# Designing a minibinder for a Sulfidibacter corallicola protein

The target is the sucrose-phosphatase C-terminal domain-containing protein from Sulfidibacter corallicola.

Target sequence: MEYQVRQEILDLHRFFQDWFNGVLPKNAASVQRLDRALNPQFRIVSPHGILTEKPRLMEGIEQAHGVHAGKGFRIWIDNVTCRQLSPDLMLATYEEWQESEGTKRGRVSSALFQKQVTAPNQVTWLHVHETWLPQSP

Starting binder: MTPEEAEAERLLREVRRKAQELHRIYEEDGVVPSKGVGPRLFRIVMALDALGPDPTAEREIKTFREAIAELEELLAEARRERRRQRRR

Predicted starting complex, target first:
């Protein structure tokens, strides 16, 4: 399970990088990768504490195609750790770094994954909670 | 704490409270959201994210006030839709 979770974290953030840069076609087939990855009950909490459910998130992301194009937008992942909570449930913690227009920002995320054979990497995202990485001790 | 930093903290609490109420209406009350809700909420989240980890209080206040205004419009729409759906 850990291999699939690590690969899913990398692959989904590559999707977001390409989607927000406008390199993927703006069509249902491209967005299907995200739809298949997210559990129907998926929720994400932003660094400011705003919760978004899957339906609103999908609609928002569809309308945000290419919003970072031409800005040097990059996403990369670092320091992934995984804890098996049950046979089909895994908690991962990782850093997500974004660069745009020469400015770099980091956040640390906790993400809950469930086994799902029909998902792109055989795991679905159940929940993400993001916090800003501290700038000073 | 400066008065501006205190105001920004107060405004952020209001942003979170309003967003949580919107979530309650759509998830717990079972109201079906109209088409524009997702993109509008996502734009609010993106505007907050653009502040980053260490913004000036001035930038926070401006951004939070704009988010509150949009959330109030979204809430008014959600409450109207809840009343409409309950009559059916």
């Amino acid at each position: 399970m850990e291999y699939q979770v690590r690969q899913e974290i990398l692959d989904l953030h590559r999707f977001f990088q390409d989607w927000f840069n406008g390199v993927l076609p703006k069509n249902a087939a491209s967005v299907q990768r995200l739809d298949r990855a997210l559990n129907p009950q998926f929720r994400i909490v932003s660094p400011h504490g705003i919760l978004t459910e899957k339906p609103r998130l999908m609609e928002g992301i569809e309308q945000a195609h290419g919003v970072h194009a031409g800005k040097g937008f990059r996403i990369w992942i670092d320091n992934v750790t995984c804890r098996q909570l049950s046979p089909d449930l895994m908690l991962a913690t990782y850093e997500e770094w974004q660069e745009s227009e020469g400015t770099k920002r980091g956040r640390v995320s906790s993400a809950l994954f469930q086994k799902q054979v029909t998902a792109p990497n055989q795991v679905t995202w159940l929940h993400v909670h993001e916090t800003w990485l501290p700038q000073s001790p | 704490m400066t008065p501006e930093e205190a105001e920004a903290e107060r405004l952020l609490r209001e942003v979170r409270r309003k967003a949580q109420e919107l979530h309650r209406i759509y998830e717990e009350d079972g109201v079906v959201p109209s088409k524009g809700v997702g993109p509008r909420l996502f734009r609010i989240v993106m505007a907050l994210d653009a502040l980053g980890p260490d913004p000036t209080a001035e930038r926070e206040i401006k951004t939070f006030r704009e988010a509150i205004a949009e959330l109030e419009e979204l809430l008014a729409e959600a409450r109207r839709e809840r009343r409409r759906q309950r009559r059916r």

All structures and binding effects here are model predictions, not experimental findings.

## Binder helices 1 and 2

Design 1. The starting binder is the current lead, and its R16, in helix 1, grazes target H48, G49 and I50. Is R16E predicted to harm or help the complex?

Result: Harm it, greatly. E16 only brushes target G49. Such light contacts explain little, but a negative charge may be unwelcome here.

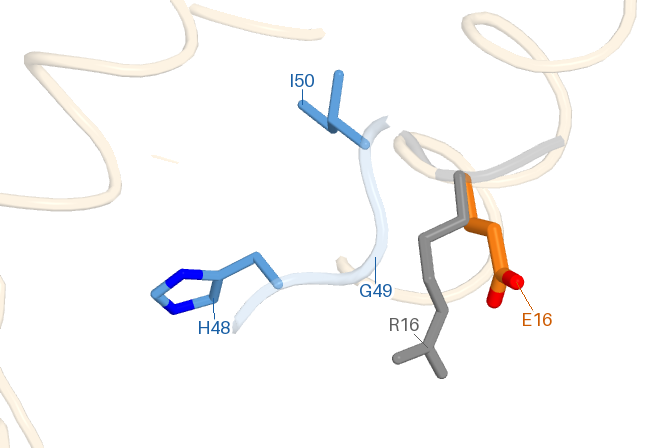
R16E beside target H48, G49 and I50, with the old side chain gray, the new one orange and target residues blue. In every panel, a dashed line is a polar contact in that particular model; the text goes by what most predictions agree on, which may be fewer bonds.

Design 2. Binder P39, in helix 2, rests on target E59 and Q63. Would the P39A variant be expected to bind less well than the current lead?

Result: No, better, and it becomes the current lead. A39 keeps target Q63, while the backbone of binder G36 gains a hydrogen bond to target E59. Binder P33 and V37 leave target R56. Removing the rigid proline may let this stretch settle more comfortably.

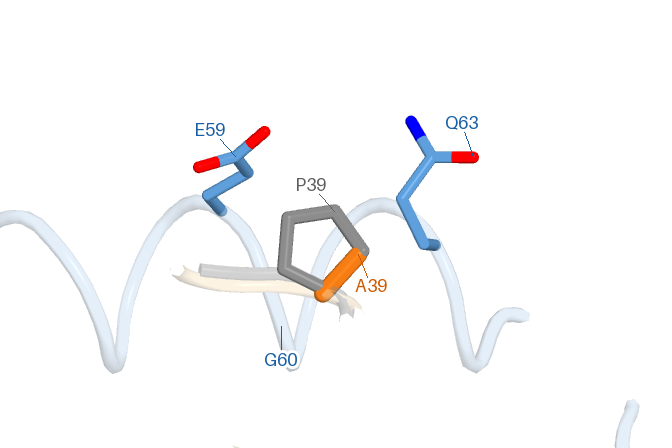
P39A with target E59, G60 and Q63.

Design 3. Binder L51, in helix 2, lightly touches target H48 and R105. Is L51F likely to strengthen predicted binding?

Result: No, it probably weakens it greatly. F51 only skims target R105. Binder D49 gains contact with target W132, but binder F64 loses target H48, so the larger ring may disturb nearby packing.

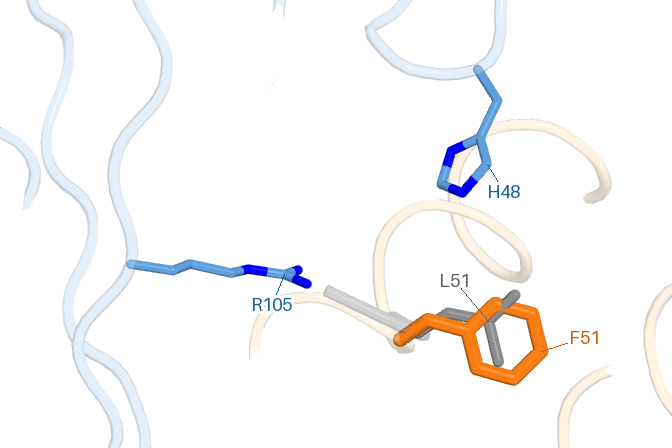
L51F with target H48 and R105.

## Facing target H48 through A64

Design 4. Binder H23 packs against target L51 and E53, hydrogen-bonding to the latter. Binder A39 meets target Q63, and binder L41 grazes target R56. With H23F, A39K and L41E, how would the binder be predicted to fare?

Result: Likely worse than the current lead. F23 lies against target R43 and L51 but cannot keep the hydrogen bond, and K39 still meets target Q63. E41 forms a salt bridge with target R56 while binder E27 switches to target R43, so charge pairs are partly just reshuffled.

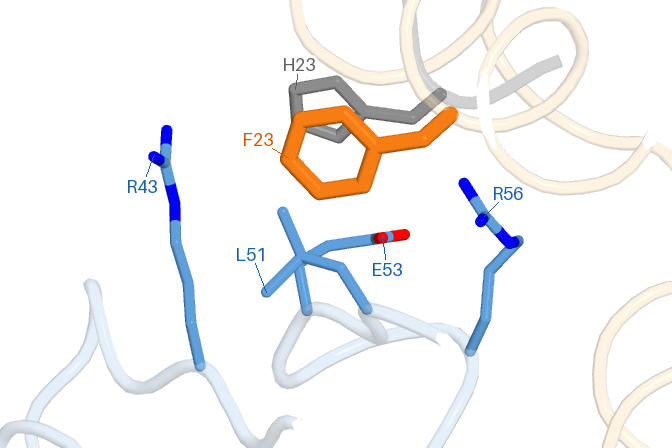
H23F with target R43, L51, E53 and R56.

Design 5. In the current lead, binder L12 packs against target H48, binder R16 hydrogen-bonds to that residue's backbone, and binder H23 bonds to target E53. What is the predicted effect of L12F, R16I and H23M?

Result: Likely a large loss in binding. F12 keeps target H48, but I16 and M23 make only glancing contacts, and binder A19 leaves target I50. Giving up both hydrogen bonds for so little packing may be the cost.

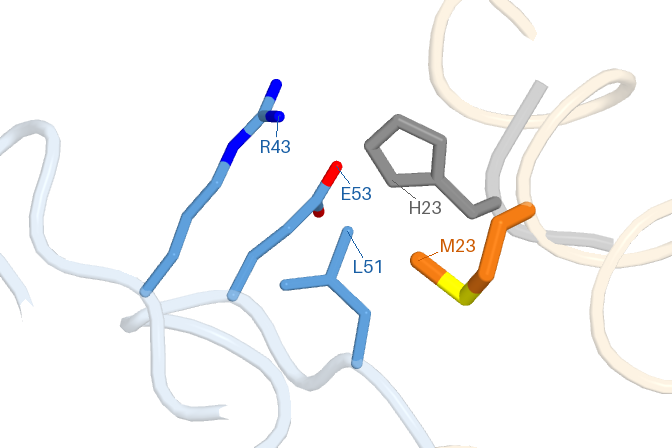
H23M with target R43, L51 and E53.

Design 6. Binder L12 meets target H48, binder Y26 has no lasting contact, and binder F42 nestles among target L57, G60, I61 and A64. Are L12E, Y26S and F42M together predicted to be harmful or helpful?

Result: Very harmful. E12 and S26 hardly reach the target, and M42 packs only against target G60. The broad ring probably fills this hydrophobic patch better, though the other edits may share the blame.

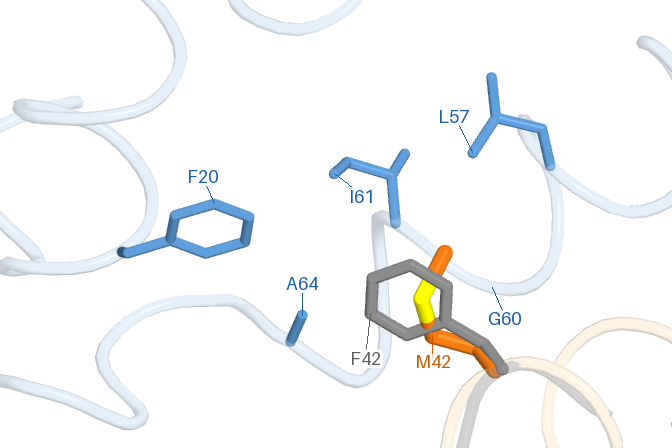
F42M with target F20, L57, G60, I61 and A64.

## Around target R105 and W132

Design 7. Binder V15 grazes target I50, binder E27 forms a salt bridge with target R56, and binder G52, in a loop, brushes target R105 and W132. Would a variant with V15L, E27H and G52Y be expected to bind less well?

Result: Yes, less well. L15 packs against target I50, and H27 hydrogen-bonds to target R43. Y52 covers target R105, W132 and Q135 and bonds to the backbone of target L133. However, binder A50 loses its hydrogen bond to target R105 and binder P53 leaves target W132, suggesting that the added bulk displaces useful contacts.

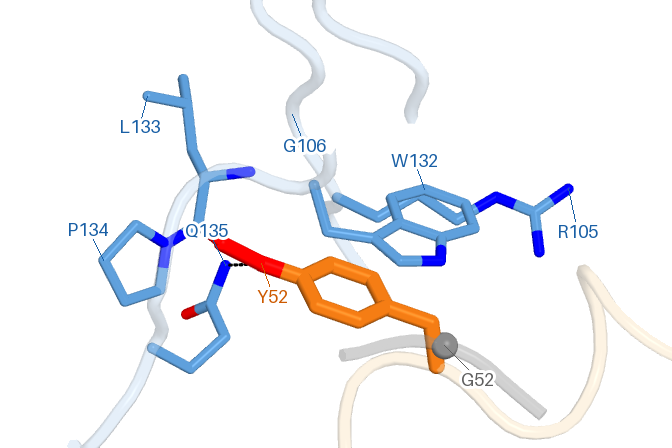
G52Y with target R105, W132, L133 and Q135.

Design 8. Binder D49 forms a salt bridge with target R107, while binder A6 and E66 have no lasting target contact. Are A6R, D49L and E66A likely to strengthen predicted binding?

Result: No, they probably weaken it. L49 packs against target P47, R107 and W132, and the other two stay out of contact. Leucine cannot balance the arginine's charge, a plausible cause that this trio does not isolate.

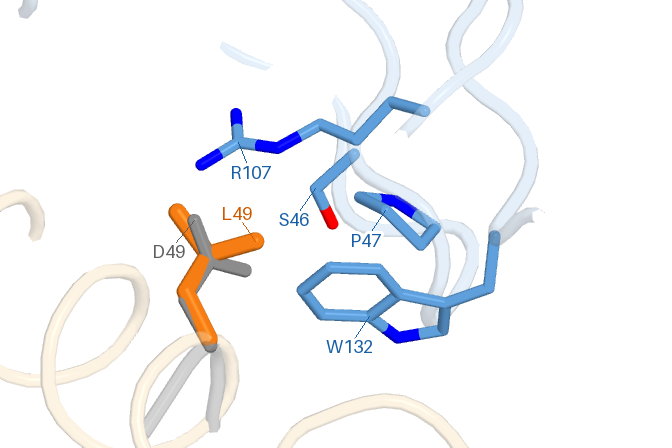
D49L with target P47, R107 and W132.

Design 9. Binder A19 rests on target I50, binder E27 pairs with target R56 near like-charged E53, and binder A50 bonds through its backbone to target R105. With A19T, E27Y and A50D, how would the binder be predicted to fare?

Result: Likely worse than the current lead. T19 keeps target I50, Y27 packs against target E53 and P55 and hydrogen-bonds to R56, and D50 adds a salt bridge to target R105. These contacts do not explain the loss.

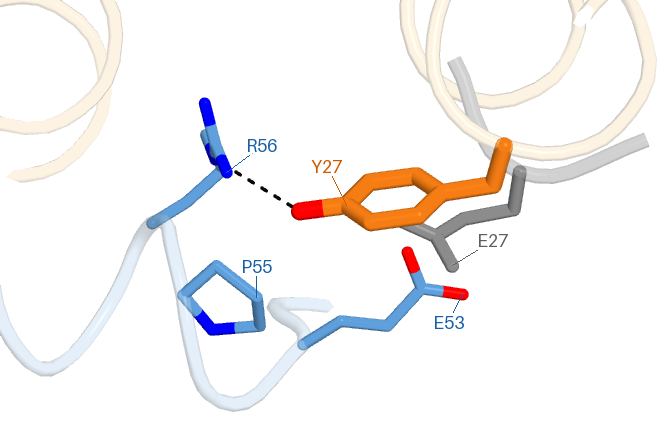
E27Y with target E53, P55 and R56.

Design 10. Binder V15 grazes target I50, binder A19 packs against it, and binder P53 lies against target R105, W132 and Q135. What is the predicted effect of V15E, A19S and P53R?

Result: Likely a large loss, with no reliable placement of the binder on the target. Polar groups beside target I50, or an arginine facing target R105, could each be responsible.

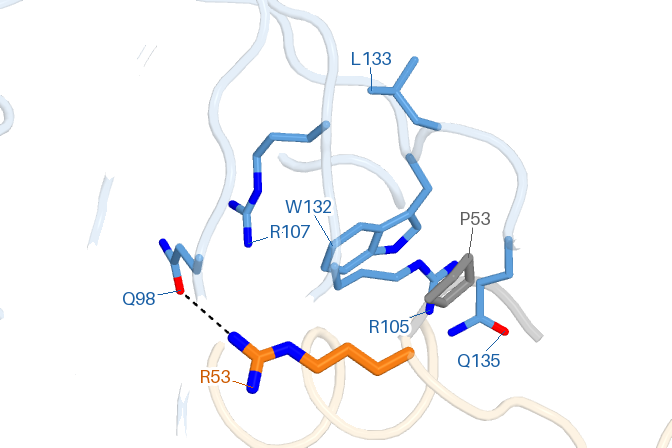
P53R with target R105, R107, W132 and Q135.

## The target's G49 to E53 strand and the binder's periphery

Design 11. Binder L12 packs against target H48, binder H23 meets target L51 and E53, and binder L41 grazes target R56. Are L12H, H23N and L41F together predicted to be harmful or helpful?

Result: Helpful, and all three enter the current lead. H12 keeps its packing and hydrogen-bonds to the backbone of target H48. N23 bonds to target R56 and the backbone of target L51, while F41 covers target I50, T52 and R56. Satisfying exposed backbone groups while adding packing probably helps, though no edit can be credited alone.

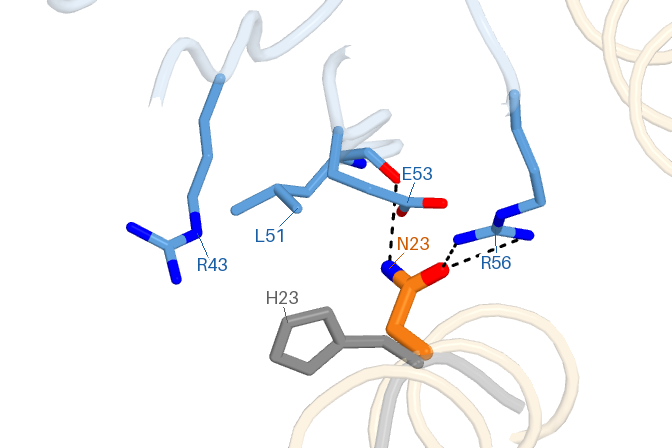
H23N with target R43, L51, E53 and R56.

Design 12. Binder E81, in helix 3, has no lasting target contact. Would the E81A variant be expected to bind less well?

Result: No, about as well, and the current lead stays. A81 is also away from the interface. A backbone hydrogen bond from binder A39 to target E59 disappears without evident cost.

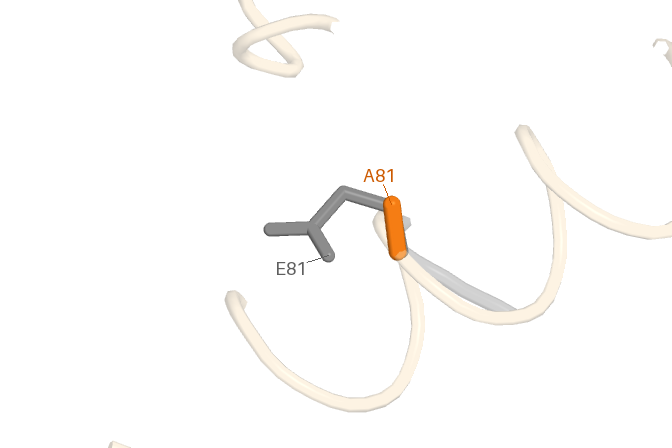
E81A, with no target residue near enough to draw.

Design 13. Binder R16 lightly touches target H48, G49 and I50. Is R16L likely to strengthen predicted binding?

Result: No, it is probably neutral, and it is not kept. L16 packs against target G49. The positive charge appears dispensable, so the trouble in design 1 may have been glutamate itself.

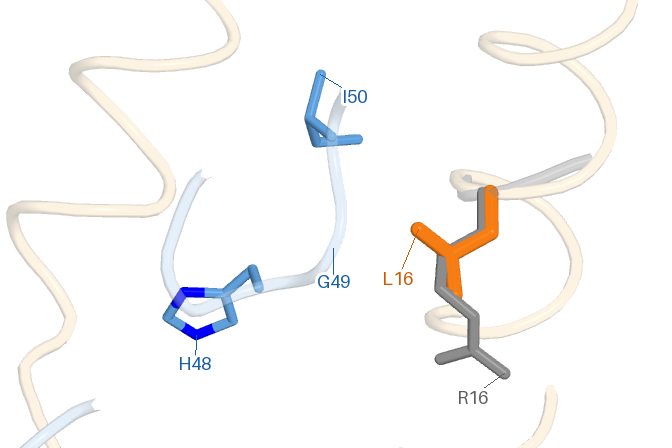
R16L with target H48, G49 and I50.

Design 14. Binder R16 makes those same light contacts, binder E27 pairs with target R43 but sits near like-charged E53, and binder P33 has no lasting contact. With R16L, E27G and P33A, how would the binder be predicted to fare?

Result: Likely better, and this becomes the current lead. L16 packs against target G49 and I50, G27 just brushes target E53, and A33 stays clear. Binder N23 and Y26 lose their contacts with target R56. Since R16L alone is neutral, the gain seems to need at least one of the other edits, perhaps through relief of repulsion with target E53.

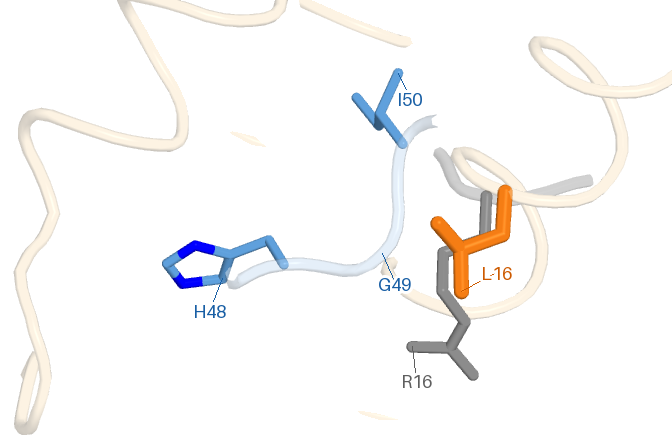
R16L with target H48, G49 and I50.

## Helix 2 and its neighbours

Design 15. Binder H12 and N23 hydrogen-bond to the backbone of target H48 and L51 respectively, and binder F42 packs against target L57, G60 and I61. What is the predicted effect of H12L, N23L and F42L?

Result: Likely a large loss. L12 and L23 still pack against the target but cannot make those bonds, and L42 loses target L57. Both the missing bonds and the smaller hydrophobic anchor probably matter.

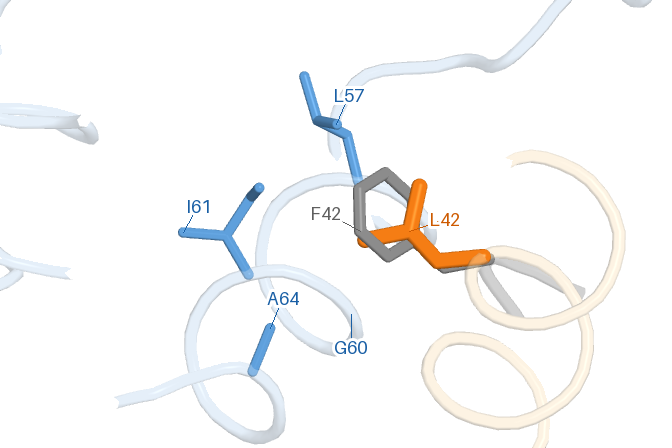
F42L with target L57, G60, I61 and A64.

Design 16. Binder Y26 grazes target R56, binder V45 packs against target I50, and binder L51 brushes target H48 and R105. Are Y26S, V45K and L51F together predicted to be harmful or helpful?

Result: Very harmful. S26 hydrogen-bonds to target R56, but K45 trades target I50 for S46, and F51 only skims target R105. Binder G52 loses its backbone bond to target W132. L51F is costly alone in design 3, so the lysine's share is uncertain.

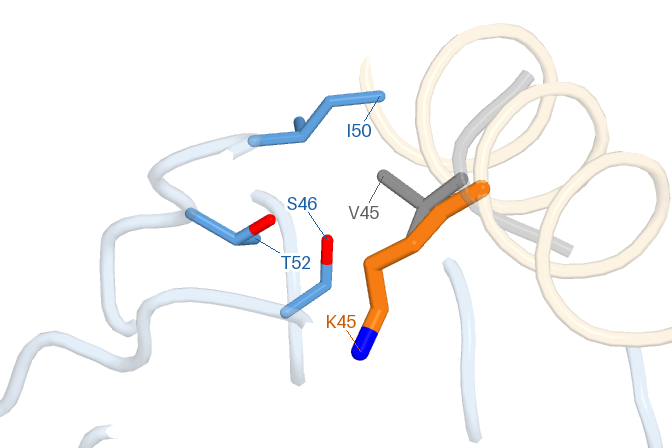
V45K with target S46, I50 and T52.

Design 17. Binder F41 packs against target I50 and T52, binder L48 against target H48 and I50, and binder D49 bonds to target R105 and R107. Would a variant with F41I, L48A and D49I be expected to bind less well?

Result: Yes, far less well, and its position on the target becomes uncertain. Shrinking two side chains around target I50 while removing the partner of target R107 probably strips away too much support.

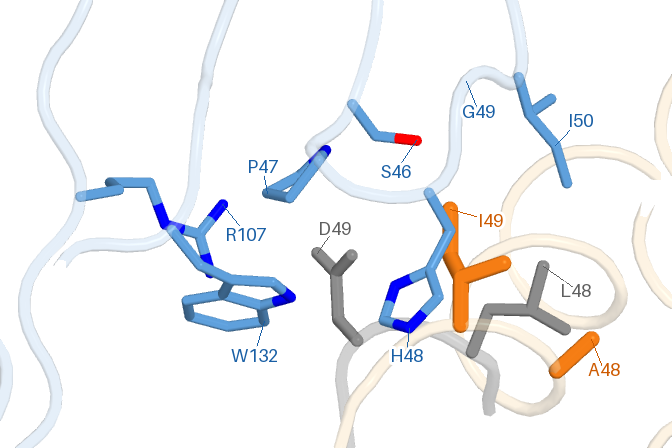
D49I and L48A laid onto the earlier design's pose, with target H48, I50, R107 and W132.

Design 18. Binder D54, in the loop after helix 2, has no lasting target contact. Is D54Q likely to strengthen predicted binding?

Result: No, it is probably neutral, and it is not kept. Q54 also stays out of contact. Binder F41 gains packing against target R56, and binder D49 against target W132, without evident benefit.

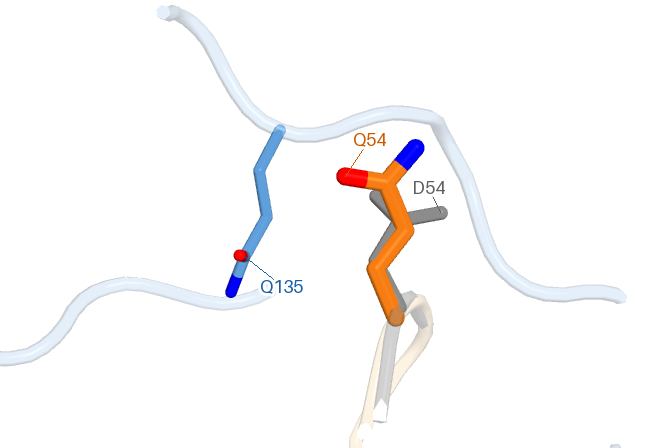
D54Q near target Q135.

## What this target wants from a binder

Design 14 is the best overall and is predicted to bind far better than the start. It carries L12H, R16L, H23N, E27G, P33A, P39A and L41F.

Final binder: MTPEEAEAERLHREVLRKAQELNRIYGEDGVVASKGVGARFFRIVMALDALGPDPTAEREIKTFREAIAELEELLAEARRERRRQRRR

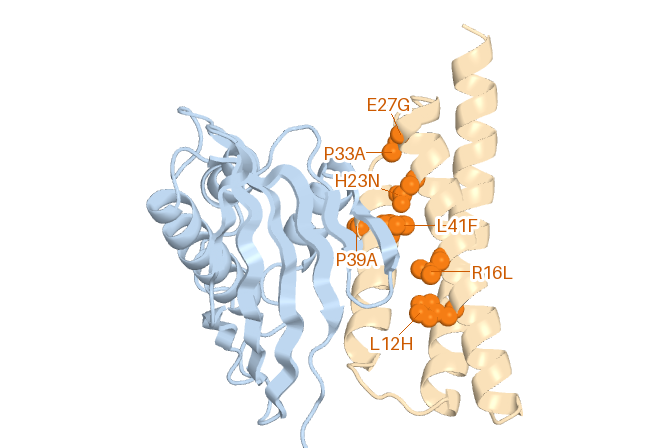
The whole final complex, with the target pale blue, the binder pale orange and side chains that differ from the start as orange spheres.

The predictions favor hydrophobic cover for target I50, supplied by binder L16, F41, V45 and L48, and an aromatic ring at binder 42 against target L57, G60 and I61. They favor hydrogen-bonding side chains at binder 12 and 23 that reach the backbone of target H48 and L51, and alanine over proline at binder 39, beside target E59 and Q63. At the other end, they favor aspartate at binder 49 for target R107, with compact A50, G52 and P53 against target R105 and W132. Most of these preferences come from grouped edits and remain inferences.

The clearest things to avoid are glutamate at binder 16 and phenylalanine at binder 51. The predictions also lean against charges around target I50, replacing binder F42 or D49, and crowding the loop after helix 2. Extra contacts alone do not ensure better predicted binding.